# Residue replacements in a nanobody directed at ribosomal protein bS16

The target is small ribosomal subunit protein bS16 from Stenotrophomonas maltophilia.

Target sequence: MVKIRLTRGGAKKRPFYHIIVTDVRSARDGRNIERVGFYNPVAQGGEKRIELDLARVDHWVKNGAQPTEKVRNLIKEATKSQAAAA

Starting nanobody, numbered sequentially rather than by an antibody scheme: QLQLVESGGGLVQAGGSLRLSCTASGFSWAAGWFRQGPGKEREFVASIISIVDVTYYADSVKGRFTISRDNAKNTLYLQMNSLKSEDTAVYYCATPKGYVRGFLSEEAYAYWGKGTRVTVSS

In silico complex, binder last:
Amino acid sequence: MVKIRLTRGGAKKRPFYHIIVTDVRSARDGRNIERVGFYNPVAQGGEKRIELDLARVDHWVKNGAQPTEKVRNLIKEATKSQAAAA
Amino acid sequence: QLQLVESGGGLVQAGGSLRLSCTASGFSWAAGWFRQGPGKEREFVASIISIVDVTYYADSVKGRFTISRDNAKNTLYLQMNSLKSEDTAVYYCATPKGYVRGFLSEEAYAYWGKGTRVTVSS
């Protein structure tokens, strides 16, 4: 089973999340298939709060990957921030 | 090679409705409708993101047009209500090849249909 989930990085007082594709049956700490983005809940100034490669996410979902509920909500947020008006 | 085919265009009186369809061999992570009126540049109309139920509309069509899709049929729809003469255009469906920011802009889209003509008479 392949999932798209958050994995925590950063420092103790400065959380930072990678959005990764992983096989939950064989996945262990330090093993992932692909990093498709990040989420910085404490982003300030010109720092990006969220960045997702929507084409890679689409690829994995079409191949059976299951985004967690948190990741699905972040995908929605990312589409808004990455749309840019014409 | 990816093929997109629009249908459903025609002649309609102002205030009327039309539903456009776009059948494709496949859509990528997004799909959208664009239109080109007489003597104008092609402009964004609406888009939908394939993974989530998120849609975007040009200000000129908000509240009147609805984009939707049927993933099982690889079909994209545009329901156009309360049509105005300024909606007269050739309508195109499109999908990107890979990821690009600015997917409300035609530069993000690599695959295009031939278009379907919509004429709104007064």

All structures and effects on binding described here are computed predictions, not measurements.

1. The first mutant is V52I/F103I. Binder V52, in CDR2, rests against the target's helical residues I75 and K76. F103, in CDR3, contacts target Q82 and A83 and shares a backbone hydrogen bond with A83. With both replacements installed, the nanobody is predicted to be an inferior binder. No reliable pose emerges, so the contacts cannot explain the loss. The starting design remains the current lead.

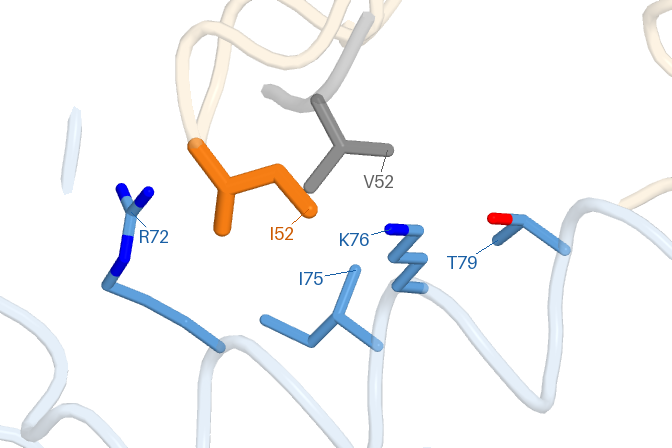
V52I near target R72, I75, K76 and T79, with the old side chain gray, the new one orange and target residues blue. Only one of the repeated predictions is pictured each time, with dashes for its possible hydrogen bonds; the text counts only contacts that most of the models share.

2. I51H/R101T alters two loops. Binder I51 lies against target V57, D58 and V61. R101 forms a salt bridge with target E51, hydrogen-bonds to the S81 backbone and touches Q82, close to the like-charged K48. Taken together, the replacements appear to disfavor predicted binding strongly, and neither is kept. The mutant cannot be placed with confidence. Loss of the salt bridge is a plausible cause, although the two effects cannot be separated.

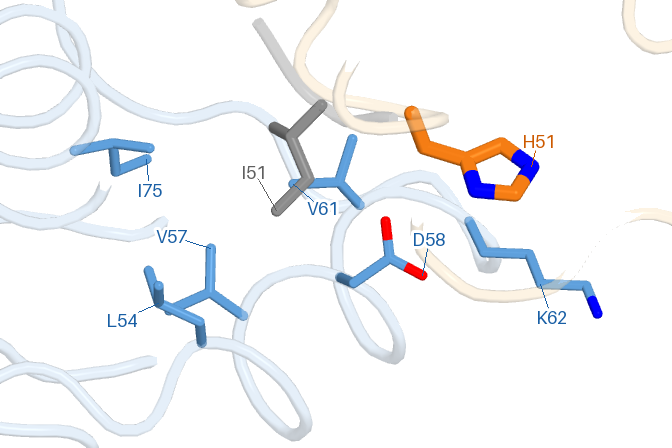
I51H with target L54, V57, D58, V61, K62 and I75.

3. G102S adds a small side chain to a CDR3 glycine whose backbone bonds to that of target Q82. It has essentially no effect on predicted binding and is not retained. Serine only grazes Q82, and binder Y99 loses its hydrogen bond to that residue. New contacts from CDR2 to target R72 may compensate.

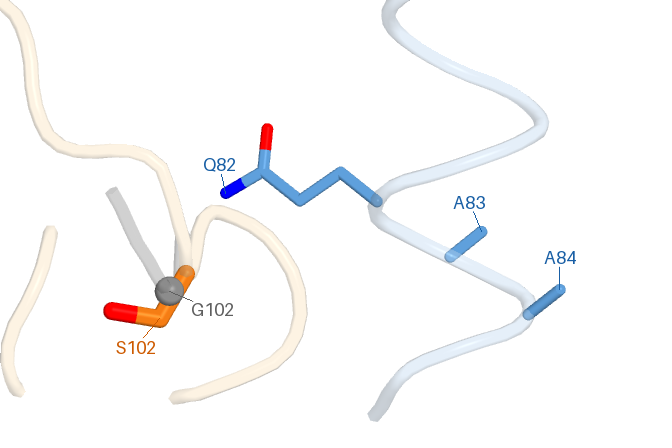
G102S beside target Q82, A83 and A84.

4. V52I alone lengthens the side chain that meets target I75 and K76. With it installed, the nanobody is expected to be a poorer binder, and the current lead stands. Again there is no dependable pose. This replacement is unfavorable even without F103I, perhaps because the site has little room for an extra carbon.

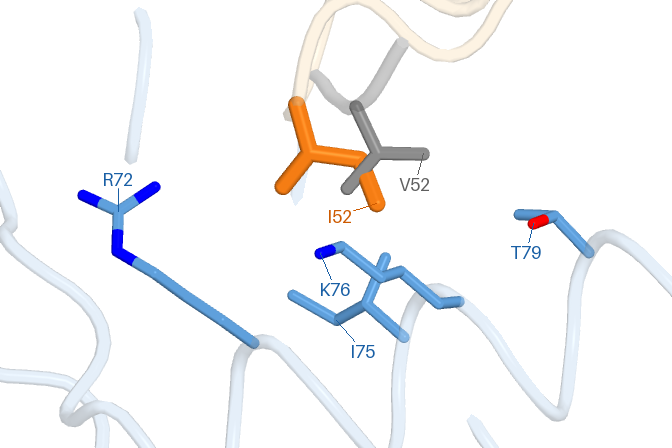
V52I alongside target R72, I75, K76 and T79.

5. I49L moves the branch point of a side chain that touches target T79. Taken on its own, it appears binding-neutral in the prediction and is not adopted. Leucine still meets T79, which suggests that either aliphatic shape fits. Gains elsewhere, including a backbone bond from binder L104 to target A83, may offset weaker engagement of CDR1.

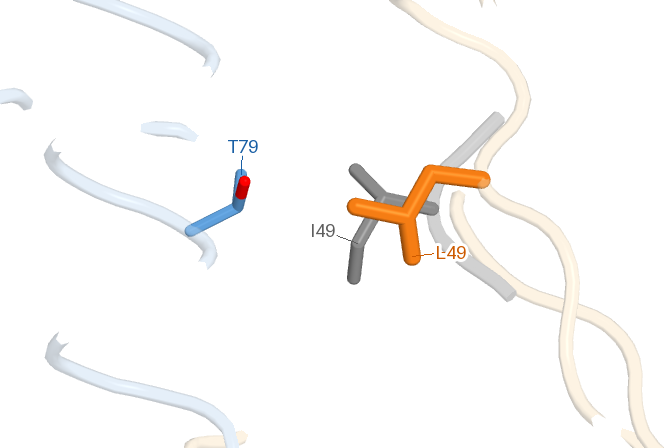
I49L next to target T79.

6. W29Y exchanges the CDR1 tryptophan that covers L54, A55 and D58 on a target helix. The replacement weakens predicted binding, so tryptophan stays. The mutant's pose is too uncertain to assign contacts. The smaller, more polar phenol may cover this surface less well than the indole.

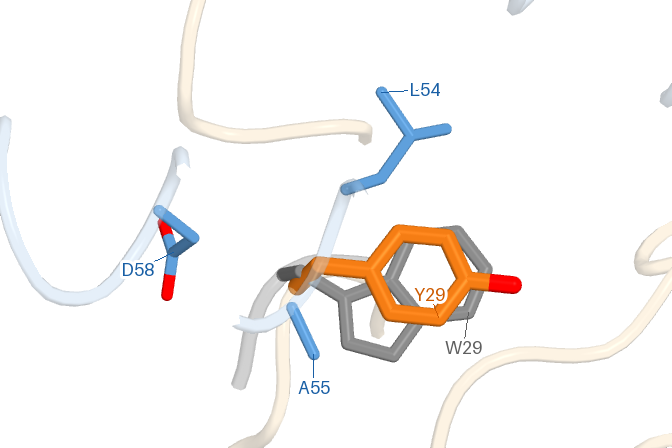
W29Y with target L54, A55 and D58.

7. I51H/V54I changes two CDR2 residues: I51, which contacts target V57, D58 and V61, and V54, which contacts target K76. With the pair installed, the nanobody is predicted to be a superior binder and becomes the current lead. H51 hydrogen-bonds to target D58 through both side chain and backbone and leans on K62, while I54 spans target I75, K76 and T79. The binder's V52 backbone also bonds to D58, although its F27 and S50 lose hydrogen bonds. Better pairing with the carboxylate and broader nonpolar contact probably help, but neither replacement is isolated. Since histidine is acceptable here, R101T becomes the likelier liability in mutant 2.

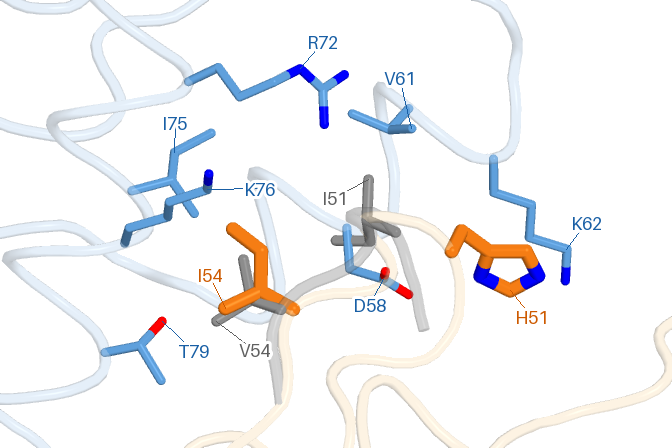
I51H/V54I, with the old binder laid onto the new pose, among target D58, V61, K62, R72, I75, K76 and T79.

8. D53G removes a binder carboxylate in CDR2 that has no persistent target contact. Taken on its own, it appears to favor predicted binding greatly, and the mutant becomes the current lead. Glycine has no lasting contact either, and binder I49 leaves target T79, so the contacts do not explain the gain. Glycine may ease the turn of the loop, or losing the charge may reduce repulsion from the surface around target D58.

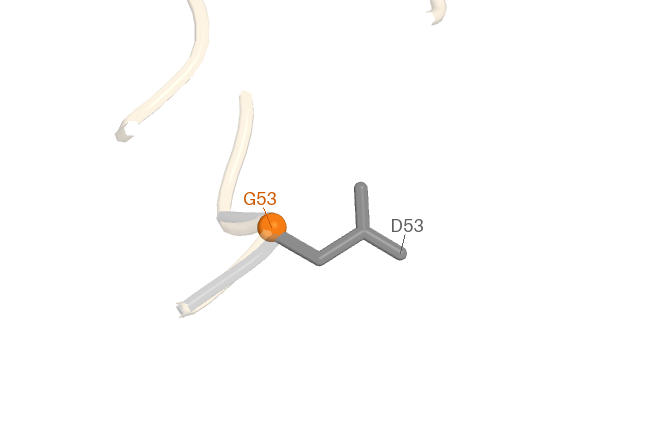
D53G in the binder, with no target residue close enough to be drawn.

9. I54Y/R101N replaces the isoleucine lying across target I75, K76 and T79 and the arginine paired with target E51. The combination weakens computed binding and is set aside. Tyrosine keeps the same partners, whereas asparagine touches target Q82 and A85 without the salt bridge. Binder Y56 gains bonds to target T79, but F103 loses some packing. The missing charge pair is again a reasonable suspect, though tyrosine's bulk may contribute.

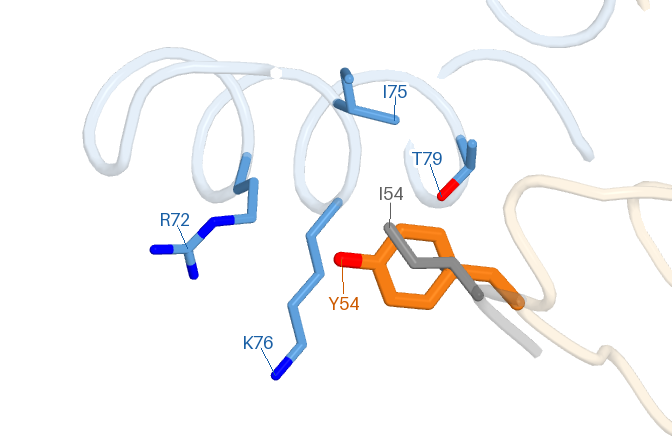
I54Y near target R72, I75, K76 and T79.

10. S50K puts a positive charge where the binder's serine only brushes target D58. With it installed, the nanobody is predicted to be a roughly equivalent binder, and the current lead is unchanged. Lysine also makes only glancing contact, with no salt bridge. Being near an opposite charge is apparently not enough without suitable geometry.

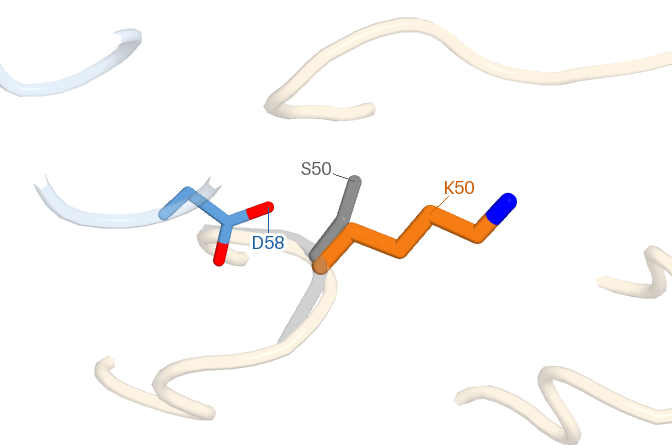
S50K beside target D58.

11. I54H/Y56D replaces binder I54, which covers target I75, K76 and T79, and Y56, which rests on target K80 and A83. Together they appear to disfavor modelled binding severely, and both are dropped. The pose shifts, bringing framework residue F44 against the target. H54 retains I75 and K76 and bonds to the K76 backbone but loses T79, while D56 touches K80 and bonds to the target's S81 backbone. Binder Y99 loses its hold on target A55 and Q82. The new polar bonds probably fail to repay the disturbed packing and the cost of stripping water from these groups.

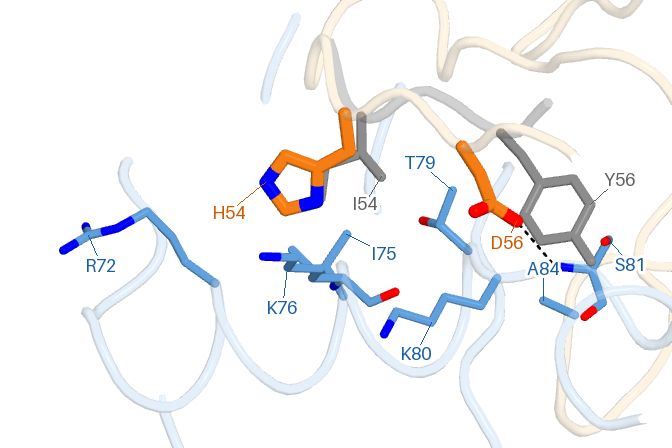
I54H/Y56D with target I75, K76, T79, K80, S81 and nearby residues.

12. Y56N substitutes a small neutral amide for the ring that meets target K80 and A83. It slightly improves predicted binding and joins the current lead. Asparagine only skims target T79, K80 and A83. Binder I49 moves from target L54 to T79, while F103 does the reverse. The ring seems dispensable, and the small gain may come from this repacking.

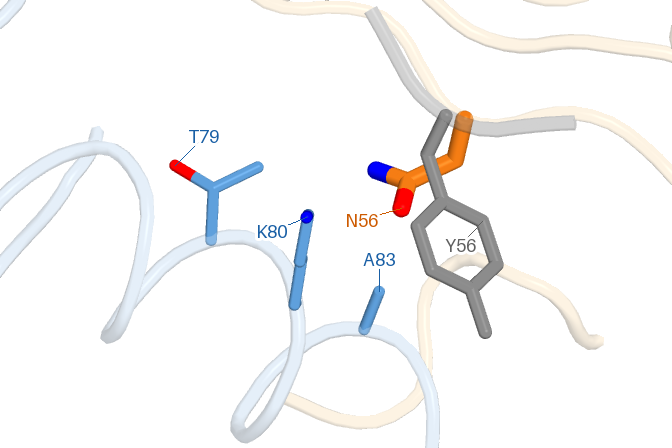
Y56N near target T79, K80 and A83.

13. G102F places a large ring on the glycine whose backbone now bonds to those of target Q82 and A85. With it installed, the nanobody is expected to be an inferior binder, so glycine is kept. Phenylalanine contacts target A85 and A86, but both backbone bonds disappear, as does that between binder F103 and target A83. The bulk probably prevents the two main chains from pairing closely.

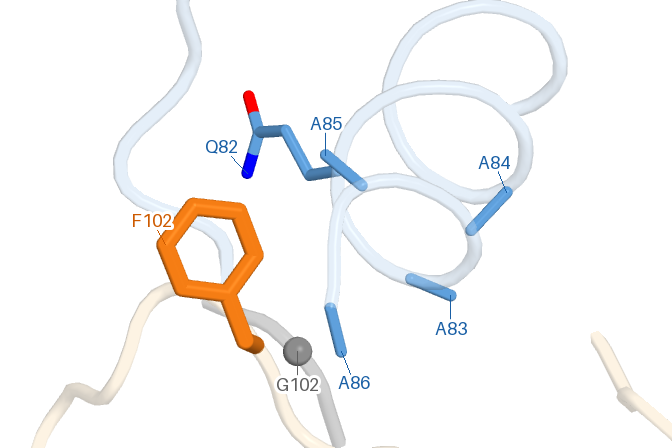
G102F along target Q82, A83, A84, A85 and A86.

14. I49Q/S50Y changes binder I49, which sits against target D58 and T79, and S50, at the fringe of D58. Taken as a pair, they appear to disfavor computed binding sharply, and the current lead stands. Glutamine hydrogen-bonds to T79, while tyrosine scarcely reaches D58. Binder F103 leaves target L54, and L104 loses its backbone bond to target A83, although G102 gains one. Lost nonpolar packing or a crowded loop could be responsible.

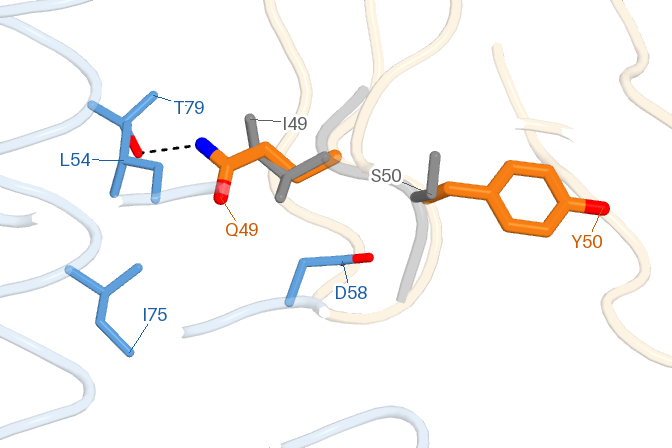
I49Q/S50Y among target L54, D58, I75 and T79.

The best design overall is I51H/D53G/V54I/Y56N. It is predicted to bind far better than the starting nanobody, with moderate confidence in the modelled interface.

Final sequence: QLQLVESGGGLVQAGGSLRLSCTASGFSWAAGWFRQGPGKEREFVASIISHVGITNYADSVKGRFTISRDNAKNTLYLQMNSLKSEDTAVYYCATPKGYVRGFLSEEAYAYWGKGTRVTVSS

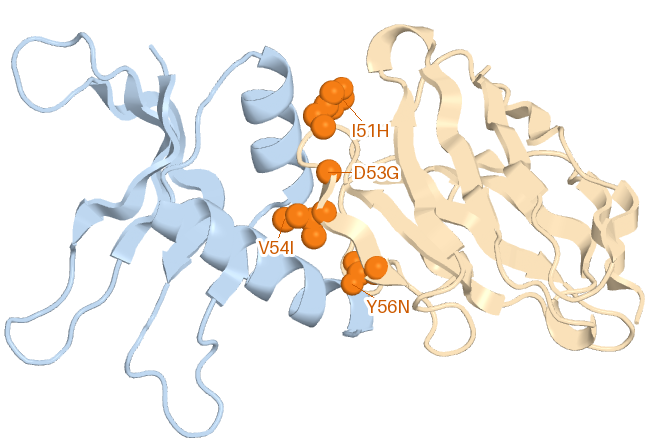
The final complex, with the target pale blue, the binder pale orange and side chains that differ from the start as orange spheres.

The predictions favor a binder that covers two target helices and pairs with the C-terminal backbone. On the helix bearing target D58, they favor a broad aromatic at binder position 29, a hydrogen-bonding histidine at 51 and a compact valine at 52. Aliphatic side chains at binder 49 and 54 suit the surface around target T79, although the benefits of H51 and I54 are seen only together. Glycine is strongly preferred to aspartate at binder 53 despite having no steady contact, and a small neutral amide suffices at 56.

In CDR3, the favored arrangement has Y99 and F103 against target L54, R101 paired with target E51, and the backbone of residues 102 to 104 bonded to target Q82, A83 and A85. The predictions disfavor tyrosine at binder 29, isoleucine at 52 and a bulky ring at 102. Less certainly, because the evidence comes from double mutants, they argue against removing the charge at 101 or putting polar side chains at 49 and 54.